Scientist: How can a nanobody cover exposed aromatic rings and backbone while accommodating the charged groups beside them? That is the problem at this site on a phage-related protein from Xylella fastidiosa.

The target sequence is: MPALQEPLCLLNATQLGKRLHCSAKTVNQLLASRGFQFRNERDEWELTEAGRVWCEAIPYSRNGHSSYQLLWNPDVIACLREAA

The starting nanobody is: QVQLQESGGGLVQAGGSLRLSCAASGSISDLNVVDWDRQAPGKQRELVATILSFGLTAYADSVKGRFTISRDNAKNTVYLQMNSLKPEDTAVYYCNAHRIYPDLRGYKYWGQGTQVTVSS

Colleague: All structures and outcomes here are predictions, unconfirmed by experiment. Numbering is sequential along each chain, with no antibody scheme. Each variant makes swaps in the template, the best binder so far, and is compared with it.

Scientist: What do V33I, F54S and A58F do?

Colleague: Computed binding goes down sharply. In the template, V33 touches target G35, T48 and A50, F54 meets target R34, F36 and C79, and A58 faces target V53 and W54. The variant has no reliable pose, so crowding and lost aromatic packing are only inferences.

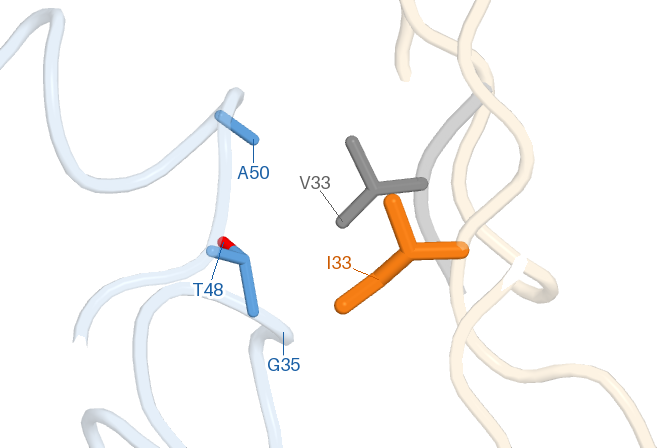
V33I is shown with the old side chain gray, the new one orange, and target G35, T48 and A50 blue. Throughout, dashed lines are the polar contacts of just the one model drawn; a bond that most other predictions lack is treated as absent in the text.

Scientist: And N32E, L52G and I100N?

Colleague: That variant underperforms badly in silico. N32 only grazes the target, but L52 and I100 flank target G35, reaching F36 and F38 respectively. Glycine and asparagine probably strip away that hydrophobic cover.

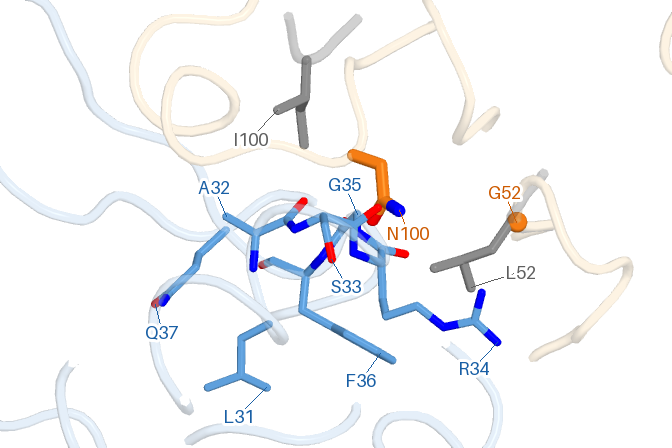
I100N and L52G are overlaid on the template pose near target G35 and F36.

Scientist: What about D35H, T50V and I100L?

Colleague: They are predicted to diminish binding greatly. Binder D35 and T50 rest against target E49 and A50. Histidine adds bulk, valine removes a hydroxyl and leucine moves a branch, but the contacts don't reveal which matters.

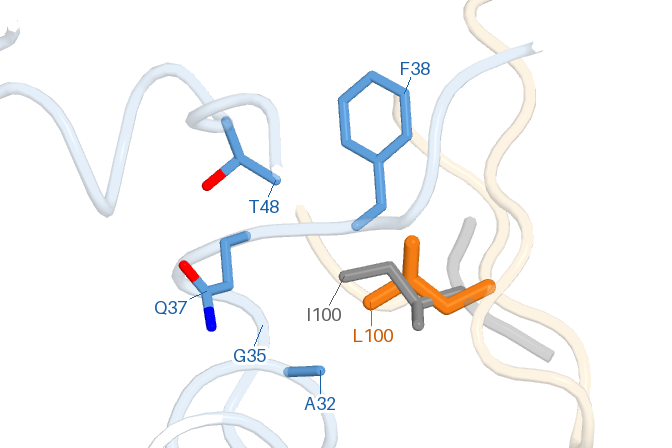
I100L appears beside target G35 and F38.

Scientist: How do L104N and R105G fare in CDR3?

Colleague: Computed binding goes far down. L104 nestles among target Q29, A32 and W45, while R105 hydrogen-bonds to the target's N40 backbone. Asparagine likely suits that patch poorly, and glycine has no side chain to offer the bond.

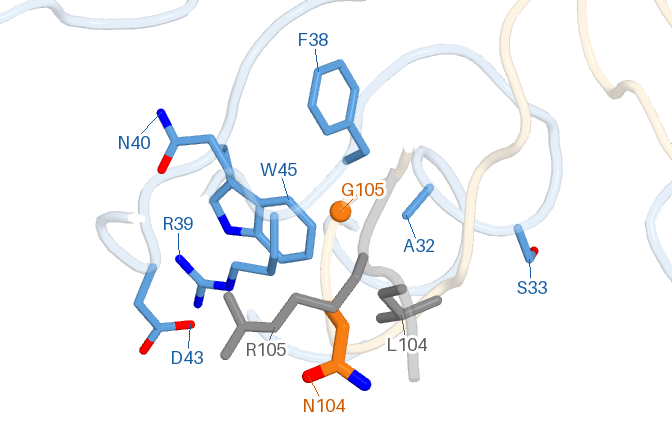
L104N and R105G are overlaid on the template pose near target N40 and W45.

Scientist: Suppose the swaps are D35N, L104F and K108Y.

Colleague: This variant outperforms in silico and becomes the template. F104 keeps leucine's partners and its backbone hydrogen bond to target R39, perhaps filling the patch better. N35 stays against target E49 without aspartate's negative charge, which may offset Y108 giving up lysine's salt bridge to E49. Elsewhere, L52 gains target W54 and V33 loses target G35. No swap earns the credit alone.

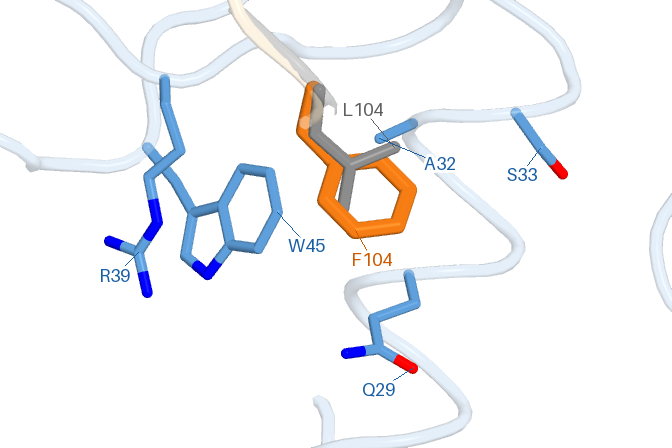
L104F is shown among target Q29, A32, R39 and W45.

Scientist: What happens with N35K and A58W?

Colleague: Computed binding goes down steeply. Lysine would complement target E49 in charge, but it is longer than asparagine, and tryptophan may not fit where alanine meets target V53 and W54.

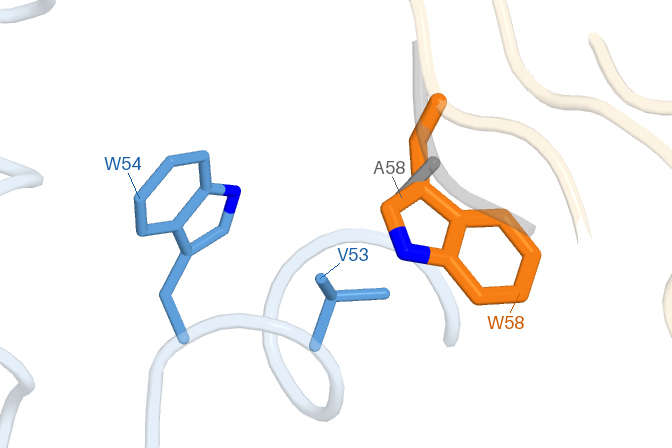
A58W faces target V53 and W54.

Scientist: And F104I with G106D?

Colleague: The pair underperforms heavily in silico. Isoleucine removes the ring beside target W45. G106 only brushes target F38 and R39, yet aspartate there could restrict the loop's shape.

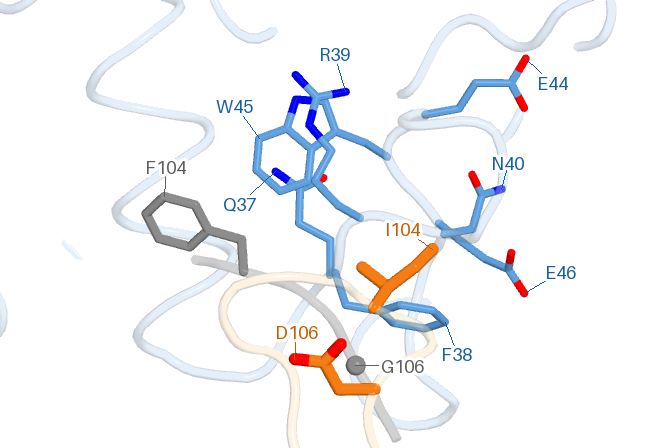
F104I and G106D are overlaid on the template pose near target R39 and W45.

Scientist: What of F54W, L56F and R105L?

Colleague: They are predicted to diminish binding severely. Binder F54 and L56 share target F36, and enlarging both may crowd it. Leucine also cannot reproduce arginine's hydrogen bond to target N40.

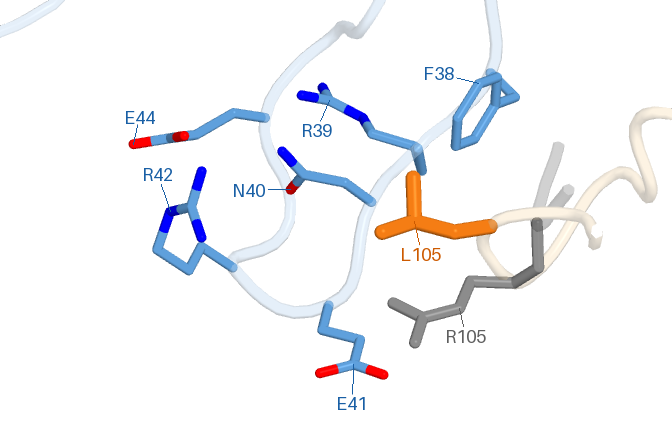
R105L is placed on the template pose beside target R39 and N40.

Scientist: How about F104W with G106L?

Colleague: Computed binding goes down a long way, and no dependable pose emerges. Tryptophan may overfill phenylalanine's place by target A32 and W45, or leucine may crowd target F38 and R39.

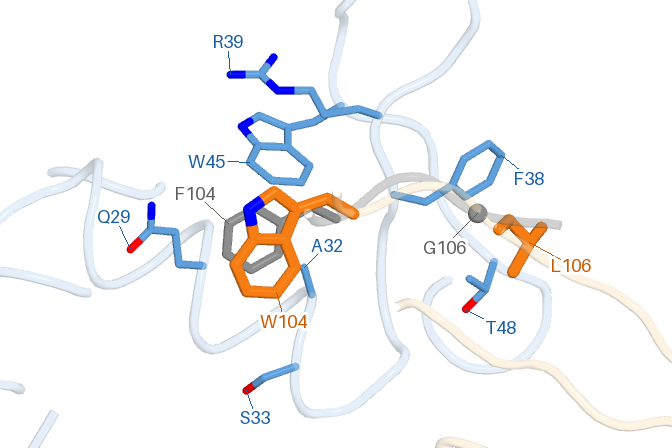
F104W and G106L appear with target A32, F38 and W45.

Scientist: Take V33Y, H98S and I100M.

Colleague: That combination underperforms by a wide margin in silico. H98 and I100 both lean on target F38, so serine and flexible methionine could loosen that packing. Tyrosine may be too large for valine's spot at target T48 and A50.

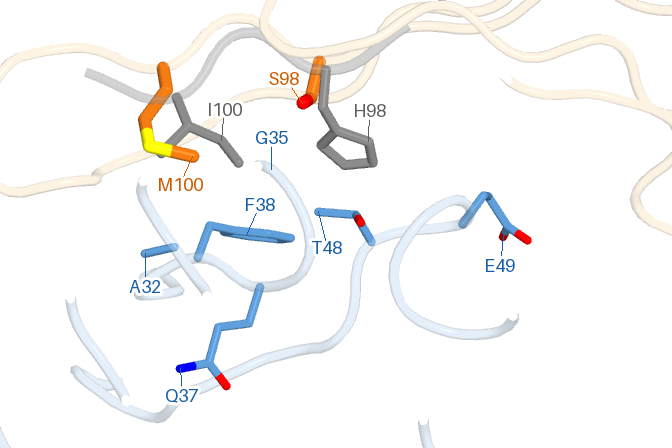
I100M and H98S are shown around target F38 and T48.

Scientist: What about V33F, N96D and I100T?

Colleague: They are predicted to diminish binding strongly. Plausibly, phenylalanine crowds target T48 and A50, aspartate repels target E49, which N96 only skims, and threonine covers less of target F38.

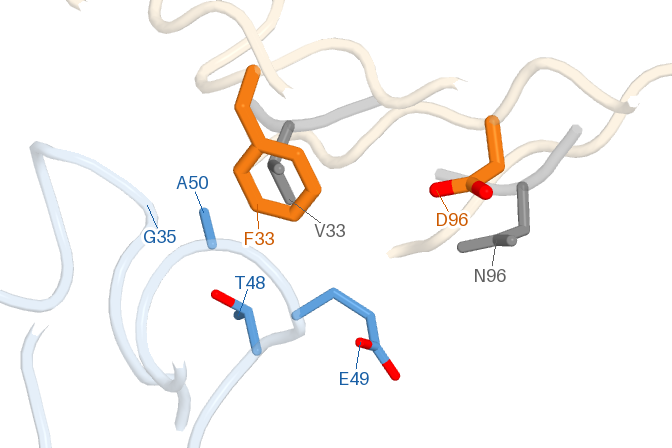
V33F and N96D sit near target T48, E49 and A50.

Scientist: And L52Y with G106V?

Colleague: Computed binding goes down drastically. L52 lies among target G35, F36, A50 and W54, where tyrosine may lack room. Valine could also strain CDR3 where glycine bends freely.

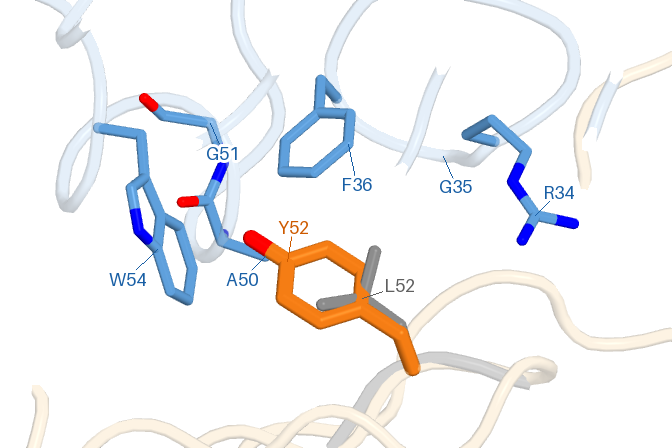
L52Y is overlaid on the template pose among target F36, A50 and W54.

Scientist: What do N35D and L52F give?

Colleague: The variant underperforms severely in silico. It restores a negative charge beside target E49 and puts a rigid ring in leucine's niche by target F36. Either could be responsible.

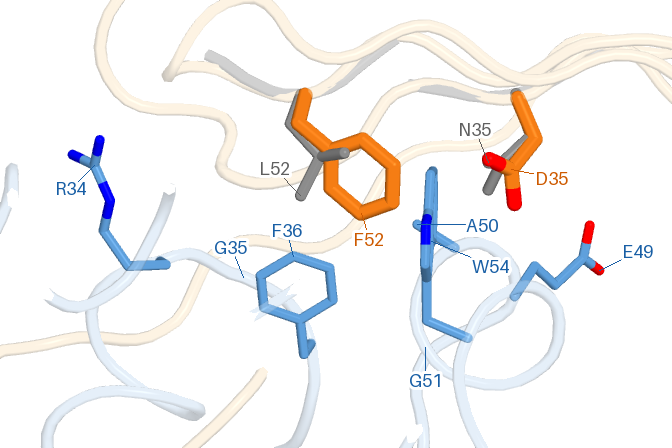
L52F and N35D are placed on the template pose near target F36 and E49.

Scientist: And N35D with F104G?

Colleague: Computed binding again goes far down. Besides possible repulsion from target E49, the binder loses the whole side chain that covers target Q29, A32 and W45.

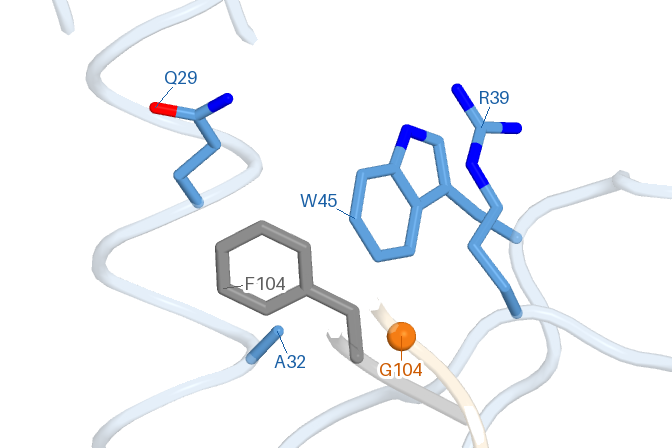
F104G is overlaid on the template pose beside target Q29, A32 and W45.

Scientist: How do H98Y and Y108I fare?

Colleague: They are predicted to boost binding, and both enter the template. Y98 keeps histidine's contacts with target F38 and T48, and also rests against E49 and hydrogen-bonds to its backbone. Binder N96 gains a hydrogen bond to E49, and V33 regains target G35. Y108 hardly reaches E49 and I108 has no lasting contact, so Y98 seems the likelier contributor, though neither swap is isolated.

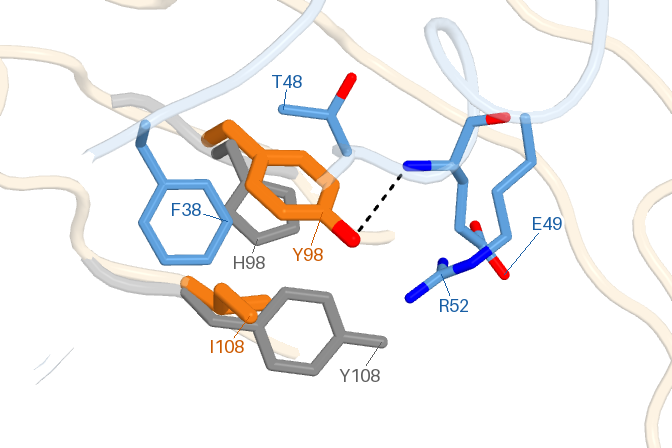
H98Y and Y108I appear with target F38, T48 and E49.

Scientist: What about N32Q and N96Y?

Colleague: Computed binding goes down. Binder position 32 trades a hydrogen bond to the target's S33 backbone for packing against target G35. Y96 still hydrogen-bonds to target E49, but binder N35 loses its own bond there. The longer side chains seem to disturb the polar geometry.

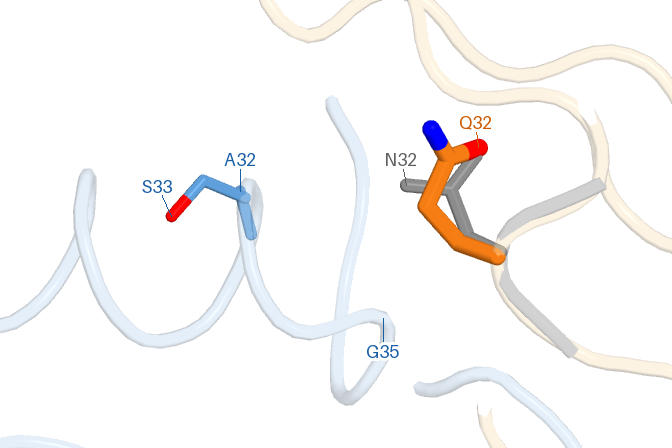
N32Q is shown beside target A32, S33 and G35.

Scientist: And N32K, F54Y and L56T?

Colleague: They underperform greatly in silico. Lysine may forfeit the bond to target S33, tyrosine adds a hydroxyl near target F36 and C79, and threonine offers target F36 and W54 less hydrophobic surface. Without a credible pose, the cause stays uncertain.

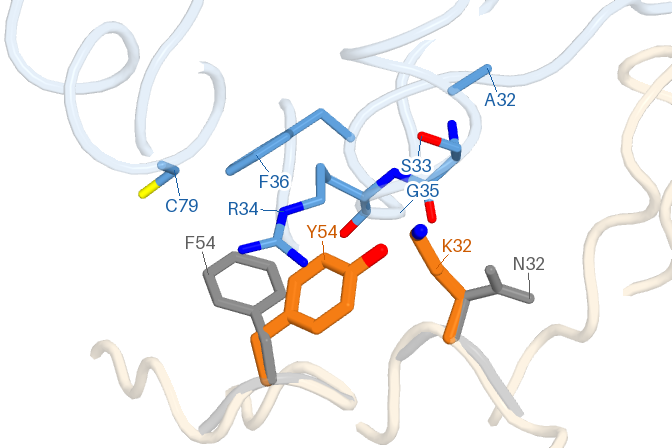
N32K and F54Y are overlaid on the template pose near target S33, F36 and C79.

Scientist: Which design is best overall?

Colleague: The template carrying D35N, H98Y, L104F and K108I. It far outperforms the start in silico, with moderate confidence in its predicted interface.

Its sequence is: QVQLQESGGGLVQAGGSLRLSCAASGSISDLNVVNWDRQAPGKQRELVATILSFGLTAYADSVKGRFTISRDNAKNTVYLQMNSLKPEDTAVYYCNAYRIYPDFRGYIYWGQGTQVTVSS

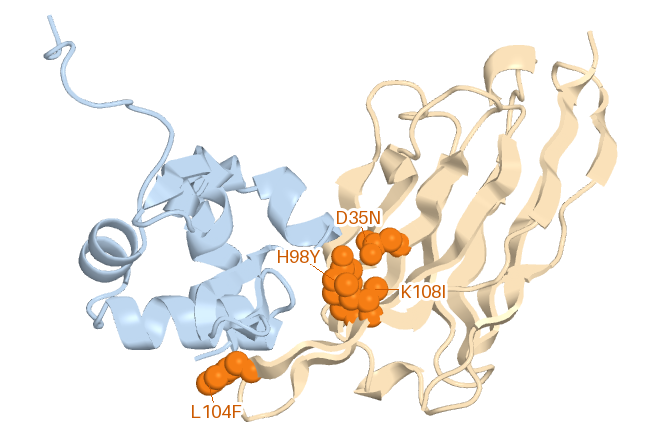
The final complex shows the target pale blue, the binder pale orange and the changed side chains as orange spheres.

Scientist: So what does this target want from a binder?

Colleague: The predictions favor closely fitted hydrophobic side chains: L52, F54 and L56 around target F36, I100 against target F38, and F104 beside target W45, with compact V33, T50 and A58 along the target's T48 to W54 stretch. Around target E49 they favor neutral hydrogen-bond donors, namely N35, N96 and Y98, and a salt bridge there appears dispensable. N32 and R105 supply bonds to target backbone, with R105 also pairing with target D43.

They disfavor variants that add bulk at binder 33, 52 or 58, put new acids near target E49, strip hydrophobic cover or replace G106. Because the swaps come in groups, each of these positional preferences remains an inference.